The target is a protease inhibitor I42 family protein from Spirosoma.

Target sequence: MKTIQVTDSVSQETIAVAEGDQIELRLEENPTTGYRWEITQINNEQLTIVNNAYTLYESAGIGGGGIRTVHIHVLRVGTGQLVLENRQSWSNDVYKSFTLSYQPE

Starting minibinder sequence: ERYKFRIKFDTDDLEEVVEKVLNFLKELAEEYDIKKIYIKVDSDGNIPAYVLTEDGDELFLNVVKSGGKFYAFFGFTNEKFLEIIEKLQ

Backbone model:
């Protein structure tokens, strides 16, 4: 069992996963913009979200800013994608998208 | 023209924060003709909300939990909304 660290600040290659692995996804998010990261595609037979938390930067003020951390467990090995969209929850407006591709080790 | 405001709640109780947010939305709906209201309460303590008035004014709010504390971040087009926002504390 390993923990795989993933951020939206680097190029993403397909990650290799095994049953029981954990994925820690860290994405920048500013709550003052009306956009937040939402999961829009997940294979729940392969992955489960075990925690989804937000941490303000210490320097954040009225302008906001921080990191959304999503903790994911690999339930069953397989090839697939996890997709998140930085979007307004009340509309179809999508500011940007993040795709995490995975495959068996 | 978009105004911003931030509230730090004195409580660490999600249920109390939700009650405050719902009361805020109710007060807005009593003062303004509303076209759309949206709210979602996530189990992780995040609460996105949105209001659109019939006159076209907008308010969005994001409640986030960070370091055990709840913060509400507001963006809005009508500065008079601030009068109601300040009551939320």
């Amino acid at each position: 069992m390993k923990t795989i660290q993933v951020t939206d600040s680097v190029s993403q290659e397909t990650i290799a996963v095994a049953e029981g692995d954990q994925i820690e996804l860290r994405l920048e998010e500013n709550p003052t913009t009306g956009y937040r990261w939402e999961i829009t595609q997940i294979n729940n037979e392969q992955l489960t979200i075990v925690n989804n938390a937000y941490t303000l930067y210490e320097s954040a003020g009225i302008g906001g800013g921080g990191i959304r951390t999503v903790h994911i467990h690999v339930l069953r090995v397989g090839t697939g994608q996890l997709v998140l969209e930085n979007r307004q929850s009340w509309s179809n407006d999508v500011y940007k998208s993040f795709t995490l591709s995975y495959q068996p080790e | 023209e978009r105004y911003k405001f931030r509230i730090k709640f004195d409580t660490d109780d999600l249920e109390e924060v939700v009650e405050k947010v719902l009361n805020f939305l109710k007060e807005l709906a009593e003062e303004y003709d509303i076209k759309k209201i949206y709210i979602k309460v996530d189990s992780d303590g995040n609460i996105p909300a949105y209001v659109l008035t019939e006159d076209g004014d907008e308010l969005f709010l994001n409640v986030v939990k960070s370091g055990g504390k709840f913060y509400a971040f507001f963006g809005f087009t009508n500065e008079k909304f601030l009068e109601i926002i300040e009551k939320l504390q």

All structures here are computed, and every effect on binding is a prediction that no experiment has tested.

Round 1 applies R6L/Y50L/Y71E to the starting design, the first template. These binder strand positions touch the target's Gly61 and Ile62, Trp90, and Leu56, respectively. The variant ranks far worse. It has no reliable bound model, but removing two aromatic rings may strip cover from hydrophobic target residues.

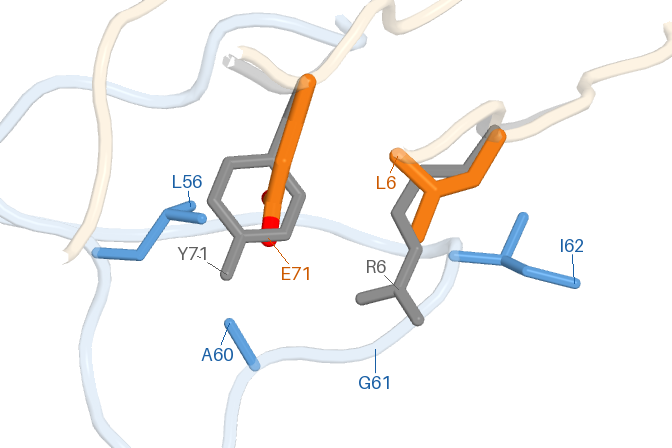
R6L and Y71E, overlaid on the template's pose near target Leu56, Gly61 and Ile62, with old side chains gray, new ones orange and target residues blue. Only one of the repeated predictions is pictured each time, with dashes for its possible hydrogen bonds; the description keeps to bonds found in a majority of the models.

Round 2 tests Y38H/F60Y/S66L. Binder Tyr38, on strand 2, hydrogen-bonds to the backbone of target Ser89. On strand 4, Phe60 lies against target residues 32–34 and Trp90, and Ser66 bonds to the backbone of target Leu56. The result is a far poorer predicted binder. Its placement is uncertain, although leucine's side chain cannot make the serine's hydrogen bond.

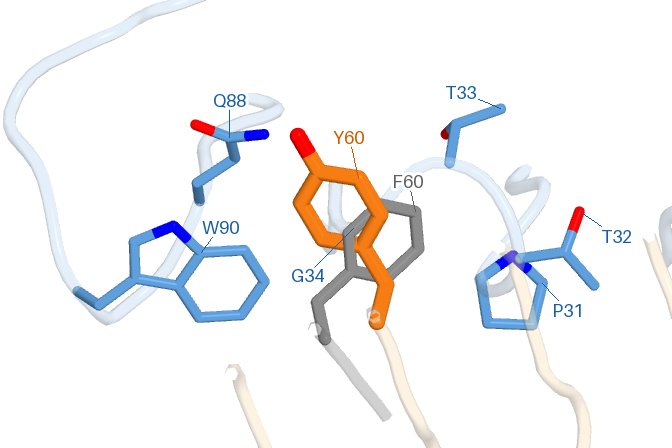
F60Y beside target Thr32, Thr33, Gly34 and Trp90.

Round 3, Y38N/F60T/Y71Q, replaces two binder rings touching target Trp90 and one touching target Leu56. It ranks worse. No dependable pose emerges, perhaps because the smaller polar side chains together offer too little packing surface.

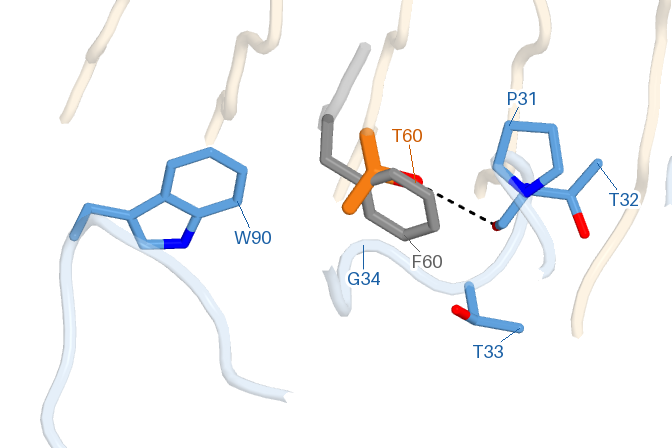
F60T near target Thr32, Thr33 and Trp90.

In round 4, F60W/V64F/S66E/F73H changes binder Phe60 and Ser66 along with Val64, which meets target Tyr54, and strand 5's Phe73, which spans target Pro31, Thr32, Leu56 and Gly64. This variant ranks far worse. Crowding on strand 4 or polarity at position 73 could contribute, but the model is too uncertain to tell.

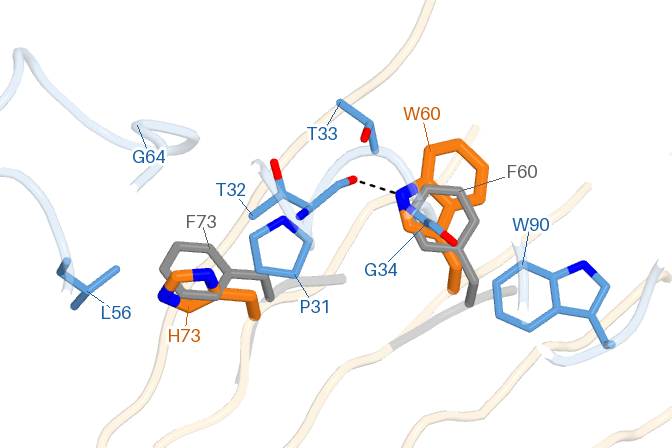
F60W and F73H with target Pro31, Thr32, Leu56 and Trp90.

Round 5 introduces D44E/Y50I/N62P. The binder's loop residue Asp44 touches target Asn52, Tyr50 covers target Trp90, and Asn62 on strand 4 bonds to the backbone of target Pro31. The design is a poorer predicted binder. Its docking is unresolved; proline cannot donate a hydrogen bond and may distort the strand.

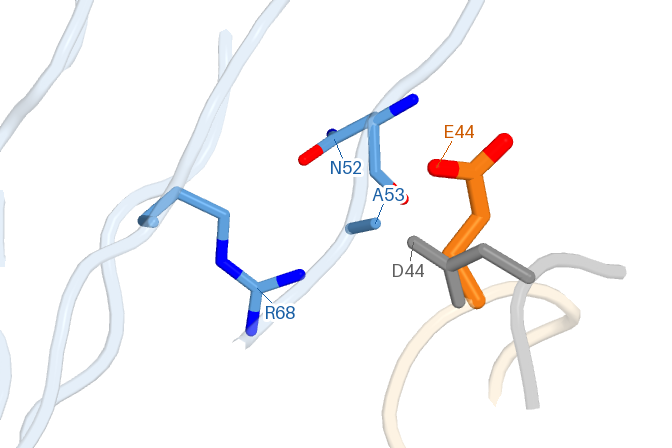
D44E near target Asn52 and Arg68.

Round 6 combines K4R/Y50R/Y71L/F73Y. Binder Lys4, on strand 1, rests against target Thr32, while the three rings cover target Trp90, Leu56 and Pro31. The combination ranks worse. With no trustworthy pose, the contacts offer no explanation.

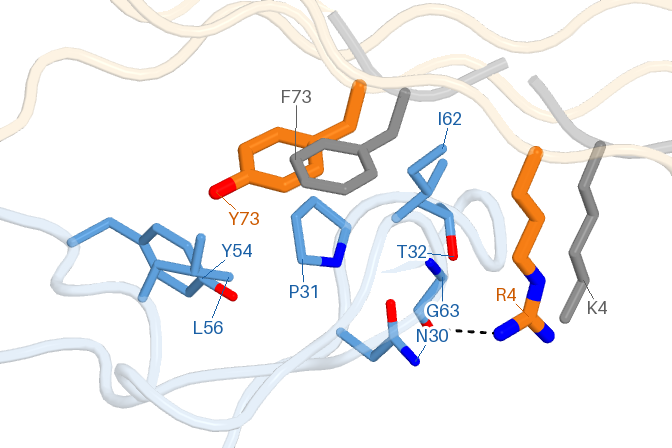
F73Y and K4R near target Pro31, Thr32, Leu56 and Ile62.

Round 7, K4Q/D44I/N62M/V64F, alters binder residues that touch target Thr32, Asn52, Pro31 and Tyr54, respectively. It gives a poorer predicted binder. The binding mode is again unclear, though two bulkier neighbors on strand 4 may be hard to accommodate.

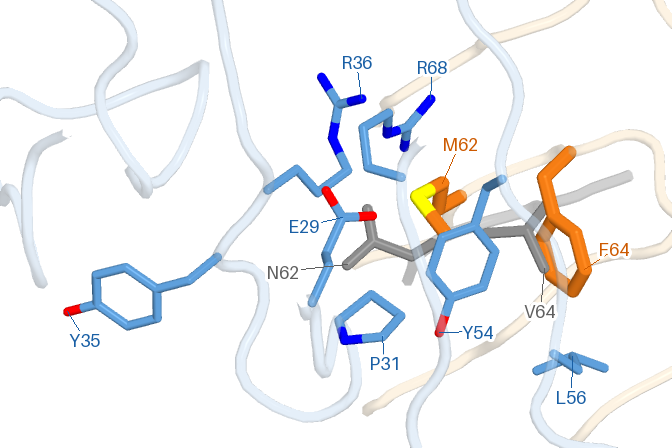
N62M and V64F beside target Pro31, Arg36 and Tyr54.

Round 8 makes Y38F/F60Q/E83D, changing two binder rings beside target Trp90 and a helix 2 residue with no lasting target contact. It ranks about the same, so the template stays. Binder Phe38 keeps its packing but loses the bond to target Ser89, and binder Asn46 loses its bond to target Arg68. Binder Gln60 still touches Trp90 and bonds to the backbone of target Thr32 and Thr33, which may offset those losses.

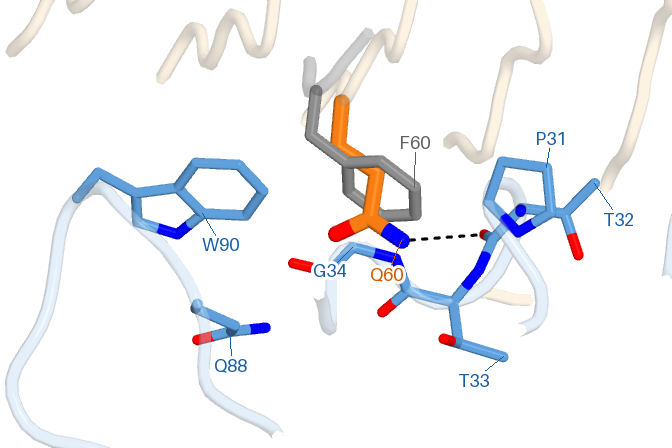
F60Q with target Thr32, Thr33 and Trp90.

Round 9 tries K36R/D44N/F60Y/F73L. Binder Lys36, on strand 2, bonds to the backbone of target Trp90, Asp44 touches target Asn52, and both phenylalanines reach target Thr32. The variant ranks worse. Binder Arg36 preserves the bond, but Asn44 only grazes its partner, neither Tyr60 nor Leu73 reaches Thr32, and Leu73 also loses target Gly64. Thinner packing is a plausible cause.

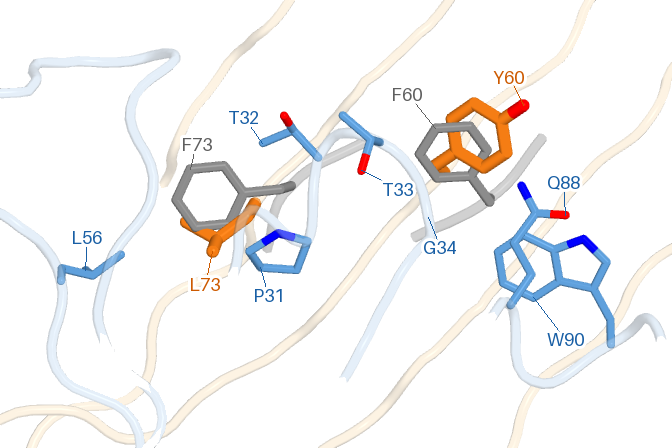
F60Y and F73L near target Pro31, Thr32, Leu56 and Trp90.

Round 10 brings D42E/N46E/N62S/G75S. Among the binder's loop residues, Asp42 forms a salt bridge with target Arg36 and Asn46 bonds to target Arg68. Binder Asn62 bonds to target Pro31, while Gly75 on strand 5 makes no steady contact. This is a better predicted binder and becomes the template. Binder Glu42 keeps the bridge, Glu46 pairs with both arginines, Ser62 retains the backbone bond, and Ser75 brushes target Thr32. The added charge pairing probably outweighs repulsion from nearby target Glu29 and Glu38, though no mutation is tested alone.

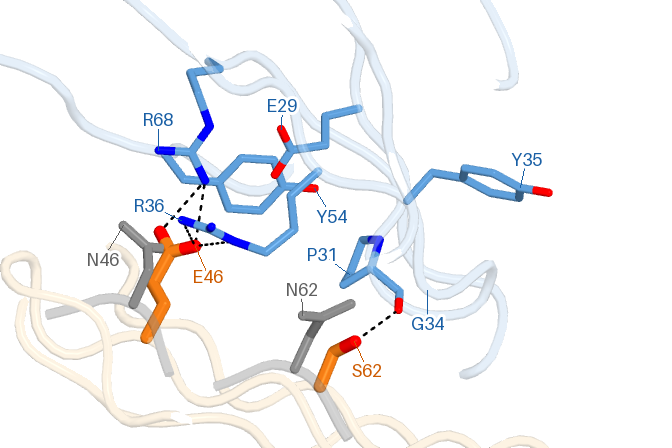
N46E and N62S among target Glu29, Pro31, Arg36 and Arg68.

Round 11 adds Y50F/F60I, on strands 3 and 4. Both old side chains touch target Trp90, and Phe60 also meets target Thr33. The pair ranks better and is carried forward. Both new residues contact Trp90, although the Thr33 contact and binder Tyr38's bond to target Ser89 disappear. Purely nonpolar neighbors may suit the tryptophan, but the contacts alone do not explain the gain.

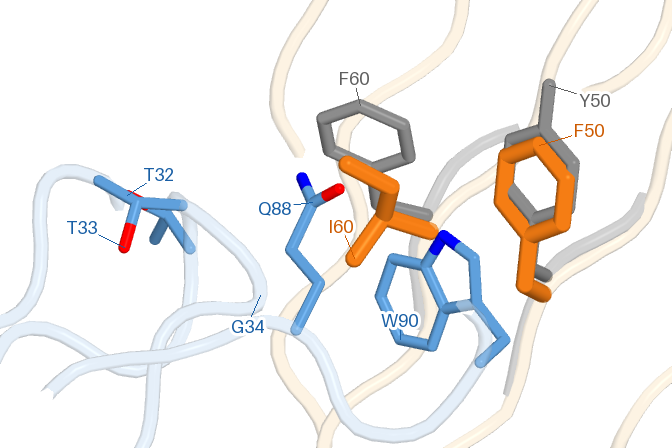
F60I and Y50F around target Trp90, near Thr33.

Round 12 tests Y38F/E46Y/S62R/S75V. In the template, these positions respectively contact target Ser89 and Trp90, bridge the two arginines, bond to Pro31 and skim Thr32. The variant is a far poorer predicted binder. Binder Arg62 gains a salt bridge to target Glu29 and new backbone bonds, and Tyr46 bonds to target Ser89. However, position 46 loses both salt bridges, and binder Lys36 loses its bond to target Trp90. Those losses likely outweigh the additions.

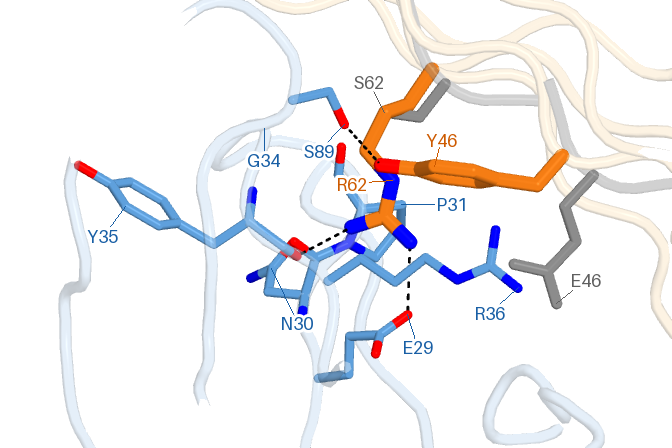
S62R and E46Y near target Glu29, Pro31, Arg36 and Ser89.

Round 13, F5Y/Y38F, changes a strand 1 residue without steady target contact and the ring against target Ser89 and Trp90. The ranking is essentially unchanged, and the template is kept. Binder Tyr5 just reaches target Ile62, and Phe38 packs as before, suggesting that the hydroxyl at position 38 matters little.

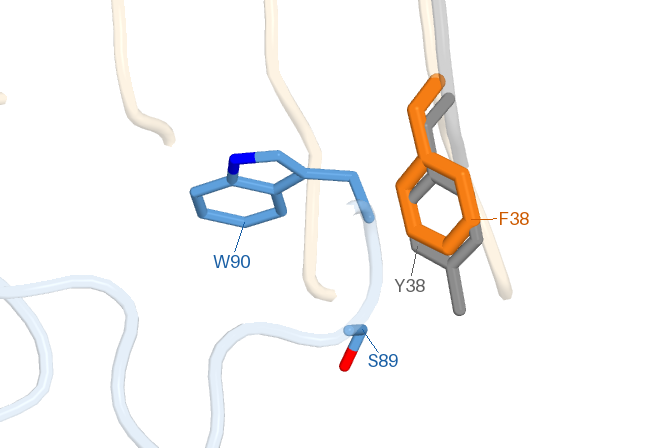
Y38F against target Ser89 and Trp90.

Round 14 makes D44L/E46F/S62A/F73A. Binder Asp44 lightly touches target Asn52 and Arg68, Glu46 bridges the arginines, and Ser62 and Phe73 both meet target Pro31. The design ranks far worse. No convincing complex forms in the model, plausibly because two charges, a hydroxyl and a large ring vanish together.

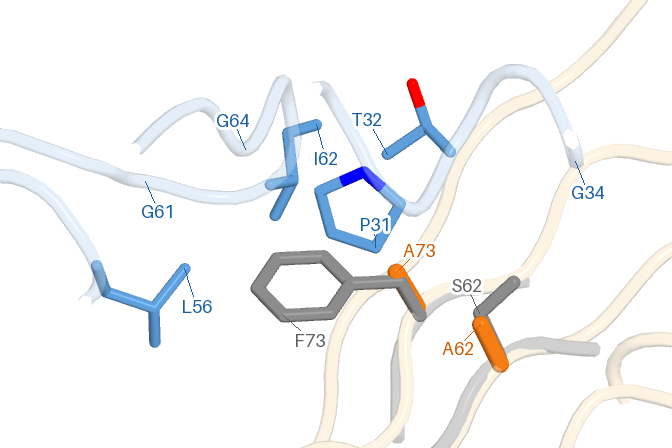
F73A and S62A overlaid on the template's pose, near target Pro31, Thr32 and Leu56.

Round 15 applies K4M/F5Y/L14A. Binder Lys4 now only grazes target Thr32 and Ile62, while Phe5 and helix 1's Leu14 lack steady target contacts. The result is a better predicted binder and the new template. Binder Met4 settles against both target residues, Tyr5 brushes Ile62, and Ile60 reaches target Thr33. Methionine's nonpolar chain may fit this patch better than lysine, though an indirect effect of the other mutations remains possible.

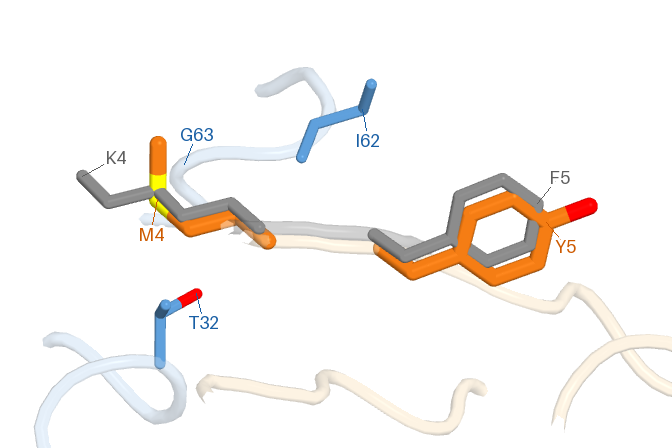
K4M and F5Y near target Thr32, Ile62 and Gly63.

Round 16, E46Y/F50E, replaces the binder glutamate bridging target Arg36 and Arg68 and the ring against target Trp90. It ranks worse. Binder Tyr46 bonds to the backbone of target Pro31 and Gly34, and Glu50 bonds to Trp90. Yet positions 42 and 46 both lose their salt bridges, and a new one from binder Asp44 to target Arg36 apparently cannot compensate.

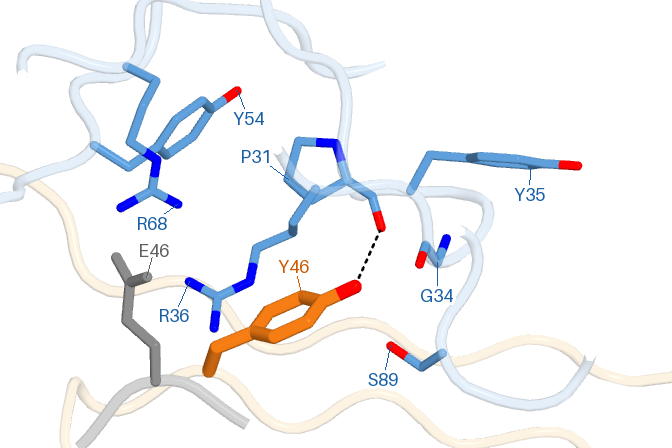
E46Y among target Pro31, Gly34, Arg36 and Arg68.

The best design is the round 15 template, which carries K4M/F5Y/L14A/D42E/N46E/Y50F/F60I/N62S/G75S. It is a far better predicted binder than the starting design, and its interface is modeled with confidence.

Final sequence: ERYMYRIKFDTDDAEEVVEKVLNFLKELAEEYDIKKIYIKVESDGEIPAFVLTEDGDELILSVVKSGGKFYAFFSFTNEKFLEIIEKLQ

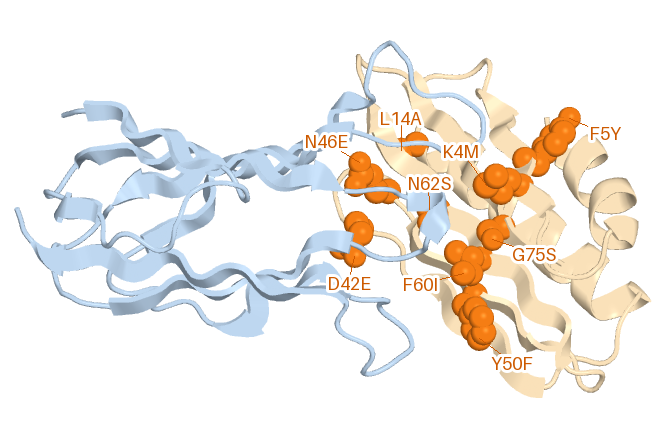
The final complex, with the target pale blue, the binder pale orange and side chains that differ from the start as orange spheres.

For this target, the predictions favor acidic binder residues at loop positions 42 and 46, facing target Arg36 and Arg68. Around target Trp90, they favor rings at binder positions 38 and 50, isoleucine at 60, and Lys36 bonding to the tryptophan's backbone. Binder Tyr71 and Phe73 cover target Leu56, with Phe73 extending to Pro31, Thr32 and Ile62, and Met4 adds nonpolar contact with the last two. Small hydrogen-bonding side chains suit binder positions 62 and 66, opposite the backbone of target Pro31 and Leu56, with a compact valine at 64.

The predictions disfavor aromatic residues at binder position 46, bulky ones at 62, 64 or 66, and loss of the rings at 50, 71 or 73. Because every round changes several residues, these preferences are inferred from combinations.